# Side chains at the interface of a minibinder and an HxlR-type domain

The starting design is a helical minibinder of 63 residues that lays its second and third helices against an HTH hxlR-type domain-containing protein from Methanomicrobia.

Target sequence: MKKNSNGICLCPLEGIITTISKKWAILIISALGHHERLRFHDLMGVLEGISPKTLTDMLKELQKEGLIQREAFAEIPPRVEYYLTEDGKKLCEAVIPLIQWVENRDDIHQKNT

Starting binder sequence: SIEERLEELIERLEEADVSEEDRSKLRPAKMLLNALQNGDDDEEIIESAKQIADDIEEILAAQ

The two are predicted to dock like this:
Amino acid sequence: MKKNSNGICLCPLEGIITTISKKWAILIISALGHHERLRFHDLMGVLEGISPKTLTDMLKELQKEGLIQREAFAEIPPRVEYYLTEDGKKLCEAVIPLIQWVENRDDIHQKNT
Amino acid sequence: SIEERLEELIERLEEADVSEEDRSKLRPAKMLLNALQNGDDDEEIIESAKQIADDIEEILAAQ
Repeated sequence: MKKNSNGICLCPLEGIITTISKKWAILIISALGHHERLRFHDLMGVLEGISPKTLTDMLKELQKEGLIQREAFAEIPPRVEYYLTEDGKKLCEAVIPLIQWVENRDDIHQKNT
Repeated sequence: SIEERLEELIERLEEADVSEEDRSKLRPAKMLLNALQNGDDDEEIIESAKQIADDIEEILAAQ
């Protein structure tokens, strides 16, 4: 008898789950998917309640996982923008049904959107 | 200092007659100001404070 997996394997999630299960990871991916390119303070504006330190840490993790890219432009002062990689775009698309499921729940409508 | 500059720009933007889009800069600006006031010297935070200060200044100059 097979343990825990009656035709279903969760192993593909184990490598990435540490990052994408953190509170802000999917929200950052979704924000960049919607806006294409955002600066640090733009992300703070979209992500209500995130601290600057938490955002810094999450951006570093997402970049390490190859889901976002940081680009620095040689301006004065320097301008830095974040955007989704190809892999990040695929993740963003994969998350859309989850976002829609969340938006359509009766519990969310009770929060006075 | 960037802290003093950002604080002044926030006050001016609060009193300005600007669009809701432009006014939406207030919350992230205040969060960055708070981080600076608490002694956070992370380069990303300092850089972002400078950039949002420039954005607010541009908004106010268009008045």

On helix 2 of the binder, Pro28, Met31, Leu32 and Ala35 cover a nonpolar patch formed by the target's Met44 and Pro52, while Arg27 hydrogen bonds to the target backbone. Helix 3 runs past the target's Phe40 and His41, with salt bridges from binder Glu44 to target Arg70 and from binder Asp55 to target Arg39.

All structures and changes in binding described here come from computation, not from experiment. Each variant is built from and compared with the working design, meaning the best design so far.

## 1. Glu44Pro

Glu44Pro is predicted to leave binding about the same, so it is not kept. The binder's glutamate packs against target Phe40, pairs with Arg70 and hydrogen bonds to Tyr82. Proline gives up the polar contacts but stays on Phe40 and also meets Thr56. Either those polar contacts are worth little or the new packing makes up for them.

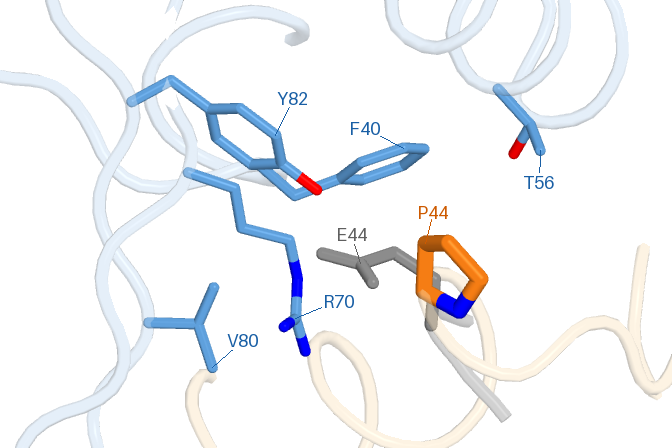
Glu44Pro near target Phe40, Thr56, Arg70 and Tyr82, with the old side chain in gray, the new one in orange and target residues in blue. Dashes in these pictures mark polar contacts in a single prediction; the text goes by what most predictions agree on, which may be fewer bonds.

## 2. Glu44Arg

Arginine at the same binder position, Glu44Arg, is predicted to weaken binding greatly. The variant has no reliable placement on the target, so its contacts cannot be read. A likely cause is that a long, positive side chain replaces the partner of target Arg70, with target Lys60 also nearby. Removing a charge and reversing it can have very different costs.

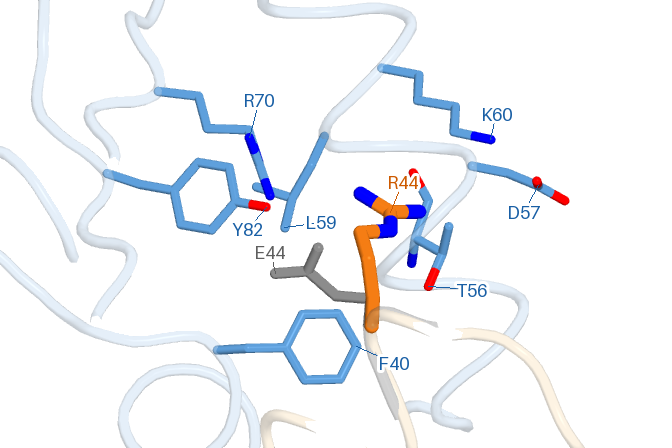
Glu44Arg laid onto the earlier design's pose, with target Phe40, Lys60, Arg70 and Tyr82.

## 3. Pro28Glu/Leu32Gln/Ile45Phe

Together, Pro28Glu/Leu32Gln/Ile45Phe are predicted to weaken binding sharply, and the binder's position becomes uncertain. The original residues cover the target's Met44 and Pro52. Putting polar groups on that patch is probably costly, and phenylalanine may be too large for the space isoleucine fills, but these effects cannot be separated.

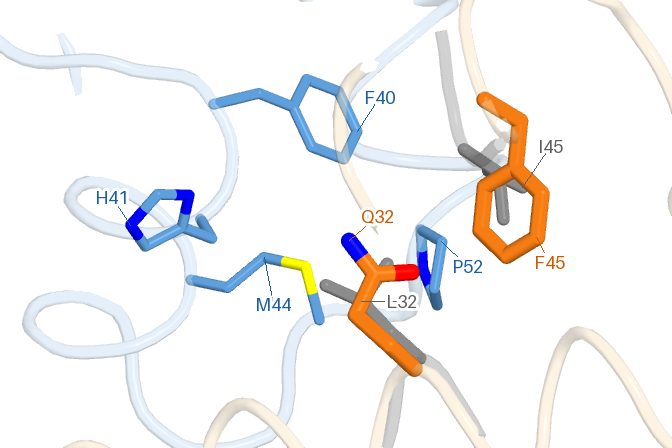
Leu32Gln and Ile45Phe laid onto the earlier design's pose, with target Phe40, His41, Met44 and Pro52.

## 4. Glu44Gln

With Glu44Gln, predicted binding is essentially unchanged. Glutamine keeps the packing on target Phe40 and the hydrogen bond to Tyr82, losing only the salt bridge to Arg70. That bridge therefore seems dispensable, as exposed ion pairs often are. The starting sequence remains the working design.

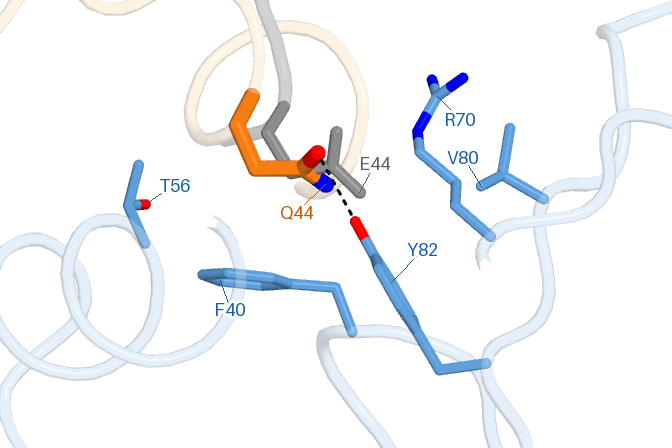
Glu44Gln with target Phe40, Arg70 and Tyr82.

## 5. Lys25Arg/Glu44Arg/Ile52Val

The combination Lys25Arg/Glu44Arg/Ile52Val is predicted to weaken binding severely, leaving no trustworthy model of the complex. Glu44Arg does this on its own and could account for the result. We learn little about keeping a positive charge near target Arg39, as Lys25Arg does, or about shortening binder Ile52, which rests on target His41.

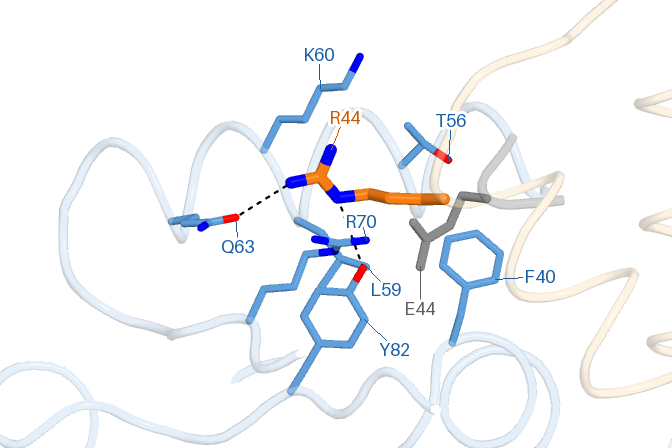
Glu44Arg with target Phe40, Lys60, Gln63 and Arg70.

## 6. Arg27Lys/Ser48Glu/Gln51Glu

Arg27Lys/Ser48Glu/Gln51Glu is predicted to weaken binding, and where the variant sits is unclear. In the working design, binder Arg27 hydrogen bonds to the backbone of target Met44 and Gly45, Ser48 lies against target Phe40, and Gln51 bonds to the backbone of target Pro78. Lysine has less reach than arginine, and a charged glutamate cannot donate a hydrogen bond as glutamine can. Crowding at Phe40 is another possible cause.

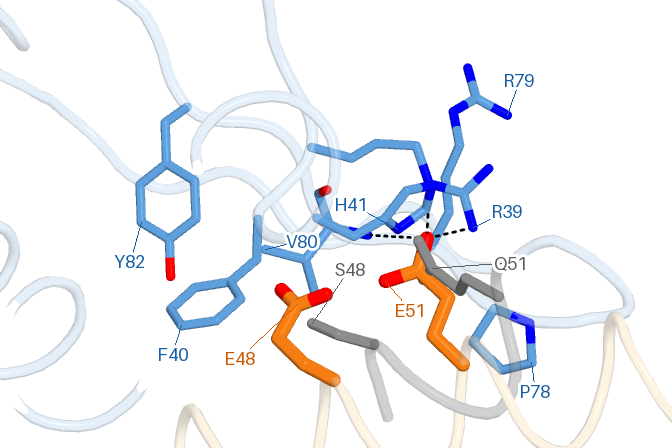
Ser48Glu and Gln51Glu with target Phe40, His41 and Pro78.

## 7. Asp40Glu

Asp40Glu is predicted to strengthen binding, and this variant becomes the working design. The residue lies in the binder loop between helices 2 and 3 and only grazes target Lys53, before and after. A longer acidic side chain might sit better near that positive charge, but the contacts do not explain the gain.

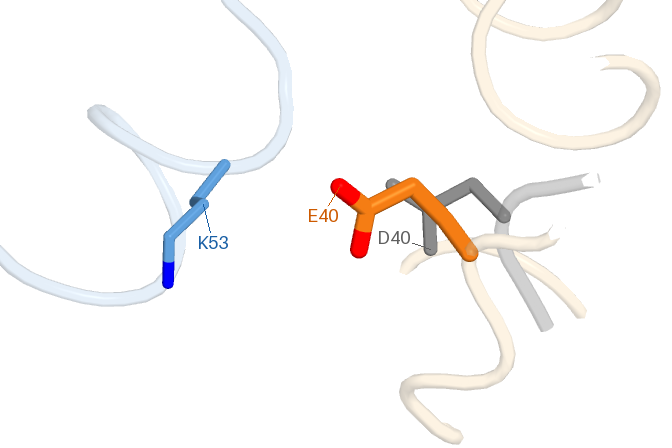
Asp40Glu beside target Lys53.

## 8. Glu4Ala/Ser48Gly/Asp54Asn

The mutations Glu4Ala/Ser48Gly/Asp54Asn are predicted to strengthen binding, and all three are carried forward. Binder position 4, on helix 1, has no lasting contact with the target. Gly48 only brushes target Phe40 and His41, where serine packed on Phe40, and Asn54 settles against target Pro77, which aspartate scarcely reached.

The surroundings shift too. Binder Leu32 now meets target Phe40, and binder Asp42 and Glu44 pack on target Thr56. That aspartate loses a salt bridge to target Lys60, and the glutamate loses its links to target Arg70 and Tyr82. Removing the serine side chain may let the helices seat differently around Phe40, though no single mutation can be credited.

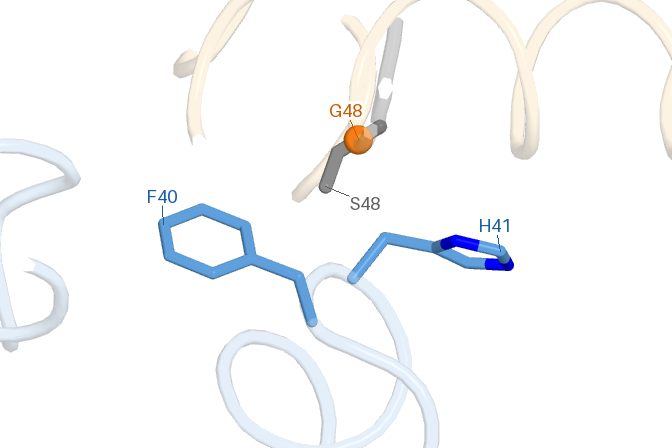
Ser48Gly with target Phe40 and His41.

## 9. Ile45Leu/Ile52Leu/Asp55Glu

For Ile45Leu/Ile52Leu/Asp55Glu, the prediction is much weaker binding. Binder Leu45 keeps target Pro52 but loses Phe40, while Leu52 still rests on target His41. Glu55 retains the bonds to target Arg39 and His41, adds packing on His41, and remains near the like charge of target Asp42. Binder Gln51 switches its backbone partner from target Pro78 to Val80.

These modest changes do not readily explain so large a loss. Chemically conservative mutations still alter shape, and several together may spoil a close fit.

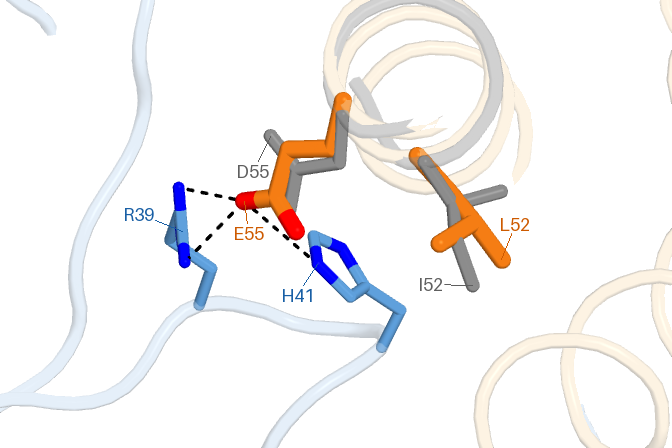
Ile52Leu and Asp55Glu with target Arg39 and His41.

## 10. Glu44Gln

On the current working design, Glu44Gln again makes no appreciable difference to predicted binding and is not adopted. Both side chains pack on target Phe40 and Thr56. This supports the view that binder position 44 can do its job without a negative charge.

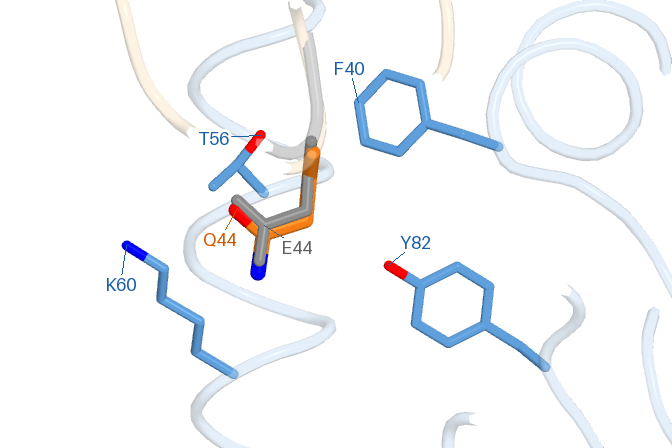
Glu44Gln with target Phe40, Thr56, Lys60 and Tyr82.

## 11. Ile45Val

Shortening a helix 3 side chain with Ile45Val is predicted to weaken binding. Isoleucine packs on target Phe40 and Pro52, whereas valine, one carbon smaller, hardly reaches them. Binder Glu44 also leaves target Thr56 and regains its salt bridge with Arg70. The restored ion pair apparently cannot make up for the looser packing.

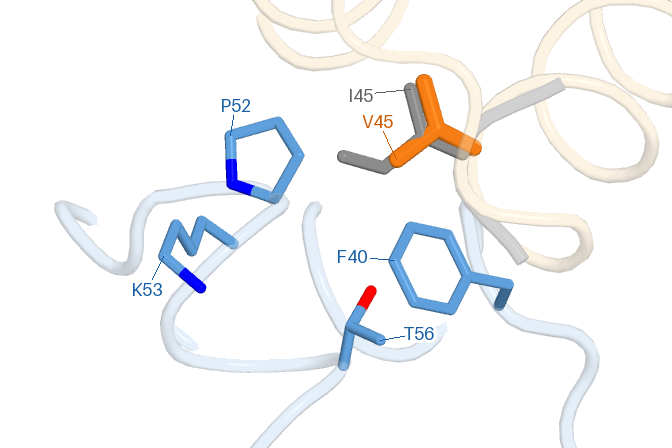
Ile45Val with target Phe40, Pro52 and Thr56.

## 12. Asp42Ser/Glu44Gln/Ile52Tyr

Asp42Ser/Glu44Gln/Ile52Tyr is predicted to weaken binding substantially, with no dependable bound arrangement. Since Glu44Gln is neutral alone, suspicion falls on the other mutations. Serine may forfeit the packing of binder Asp42 on target Thr56, and tyrosine may be too bulky where binder Ile52 meets target His41.

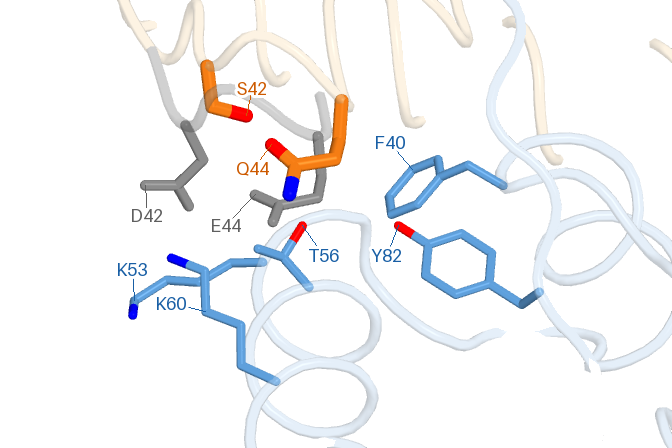
Asp42Ser and Glu44Gln with target Phe40, Lys53, Thr56 and Lys60.

## 13. Glu40Phe

Predicted binding holds roughly steady with Glu40Phe, so glutamate stays. The new ring packs on target Lys53, and salt bridges form from binder Asp42 to target Lys60 and from binder Glu47 to target Arg70. Added contacts need not bring a gain. Because phenylalanine matches glutamate, the earlier benefit at this loop position is unlikely to be a matter of charge alone.

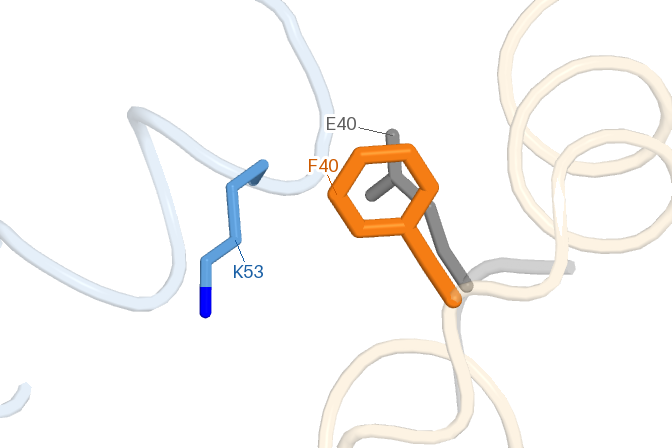
Glu40Phe beside target Lys53.

## 14. Arg27His/Gln51Phe/Ile52Tyr

Arg27His/Gln51Phe/Ile52Tyr is predicted to weaken binding markedly, and the binder cannot be placed with confidence. Histidine is probably too short to copy arginine's bonds to the backbone of target Met44 and Gly45, and phenylalanine cannot replace glutamine's bond to target Pro78. Both variants containing Ile52Tyr fare badly, although neither tests it alone.

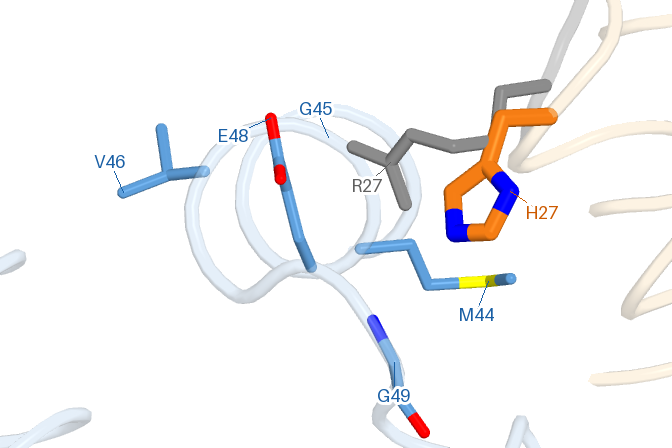
Arg27His with target Met44, Gly45 and Glu48.

## 15. Gln51Ser

The single mutation Gln51Ser is predicted to strengthen binding and joins the working design. Glutamine reaches to the backbone of target Pro78, while the shorter serine hydrogen bonds to target His41. Binder Glu47 also gains packing on target Val80. A short donor has less flexibility to lose on binding and may let helix 3 lie more snugly.

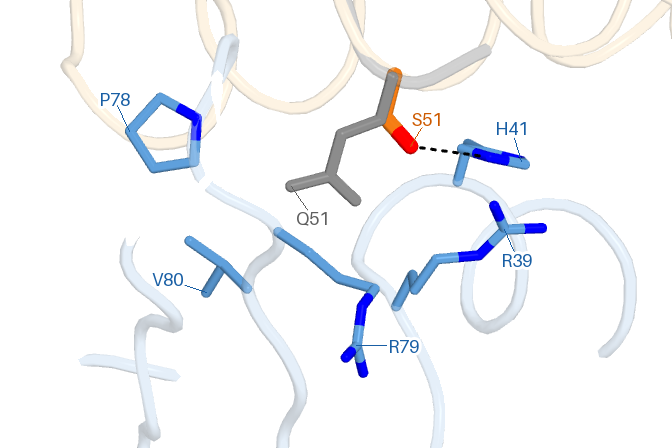
Gln51Ser with target His41, Pro78 and Val80.

## 16. Gly48Leu

Gly48Leu is predicted to weaken binding by a wide margin, and no convincing complex emerges. Binder Gly48 lies just off target Phe40 and His41. Leucine might seem a natural partner for an aromatic ring, but there is probably no room for it. That reading fits the acceptance of serine and glycine here, and the poor showing of the variant containing Ser48Glu.

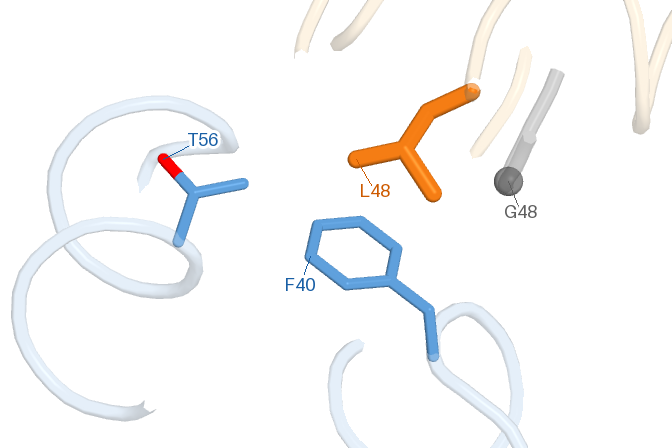
Gly48Leu with target Phe40 and Thr56.

## 17. Asn54Pro

With Asn54Pro, the mutation is predicted to weaken binding. In these models both asparagine and proline only skim target Pro77, so the contacts offer no explanation. The cause may lie within the binder: proline lacks a backbone NH and tends to distort the middle of a helix. Position 44, where proline is tolerated, is near the start of helix 3, where that matters less.

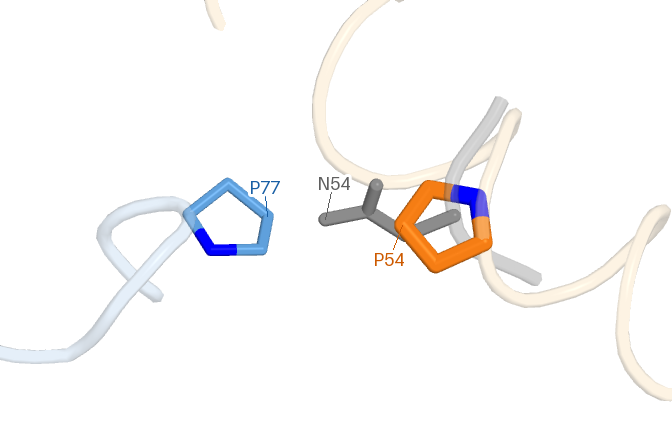
Asn54Pro beside target Pro77.

## 18. Lys25Tyr/Leu32Met/Asp42Tyr

A large weakening of binding is predicted for Lys25Tyr/Leu32Met/Asp42Tyr. Binder Tyr25 packs on target His41, replacing a lysine that sat near the like charge of Arg39. Met32 keeps target Phe40 and Pro52 but trades Met44 for His41. Tyr42 leans on target Lys53, giving up aspartate's salt bridge to it and the packing on Thr56.

Binder Ile45 gains contact with target Phe40, but the new packing evidently does not compensate. The losses at target Met44, Lys53 and Thr56 are all plausible contributors.

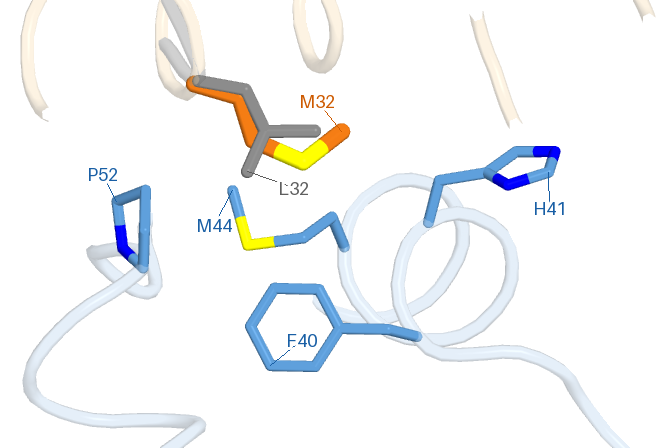
Leu32Met with target Phe40, His41, Met44 and Pro52.

## 19. Lys25Ser

Lys25Ser is predicted to have little effect on binding and is not retained. It removes the binder's positive charge near target Arg39, and serine makes no consistent contact in its place. The apparent repulsion is probably mild, perhaps because a flexible lysine can turn toward water.

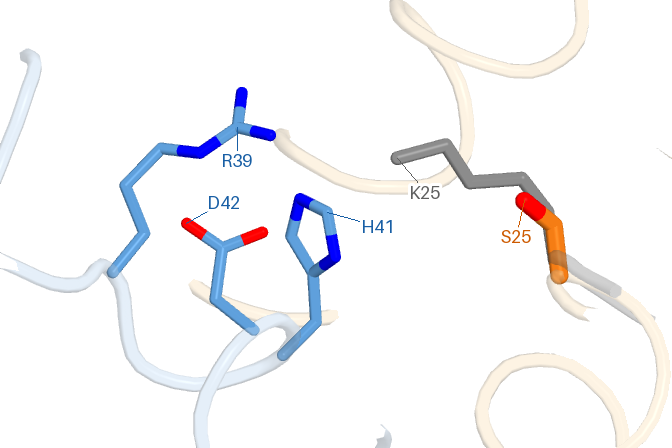
Lys25Ser with target Arg39, His41 and Asp42.

## What this target wants from a binder

The best design overall is the working design from variant 15, carrying Glu4Ala/Asp40Glu/Ser48Gly/Gln51Ser/Asp54Asn. It is predicted to bind much more strongly than the starting design, and its interface is modelled with confidence.

Final binder sequence: SIEARLEELIERLEEADVSEEDRSKLRPAKMLLNALQNGEDDEEIIEGAKSIANDIEEILAAQ

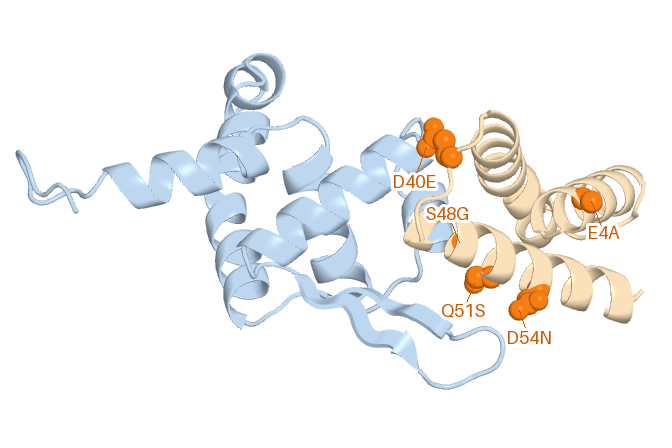
The final complex, with the target in pale blue, the binder in pale orange and the side chains that differ from the start as orange spheres.

The predictions favor a closely fitted nonpolar surface over the target's Phe40, Met44 and Pro52, supplied by binder Pro28, Met31, Leu32, Ala35 and Ile45. Position 45 prefers isoleucine to the smaller valine. Binder position 48 appears to need a very small residue beside target Phe40, and position 51 favors a short hydrogen bonding side chain, serine, directed at target His41.

Around this core, the favored design keeps binder Arg27 on the target backbone, Asp42 at target Lys53 and Thr56, Ile52 on target His41, and Asp55 at target Arg39 and His41. These are changed only in combinations, so their individual worth is uncertain. There is more freedom at binder position 25, which accepts lysine or serine, at 40, where glutamate and phenylalanine do about equally well, and at 44, which accepts glutamate, glutamine or proline.

The predictions argue against arginine at binder position 44, bulk at 48 and proline at 54. With less certainty, they also disfavor tyrosine at 52 and polar side chains over the target's Met44 and Pro52. On this surface, they reward fit more consistently than added salt bridges.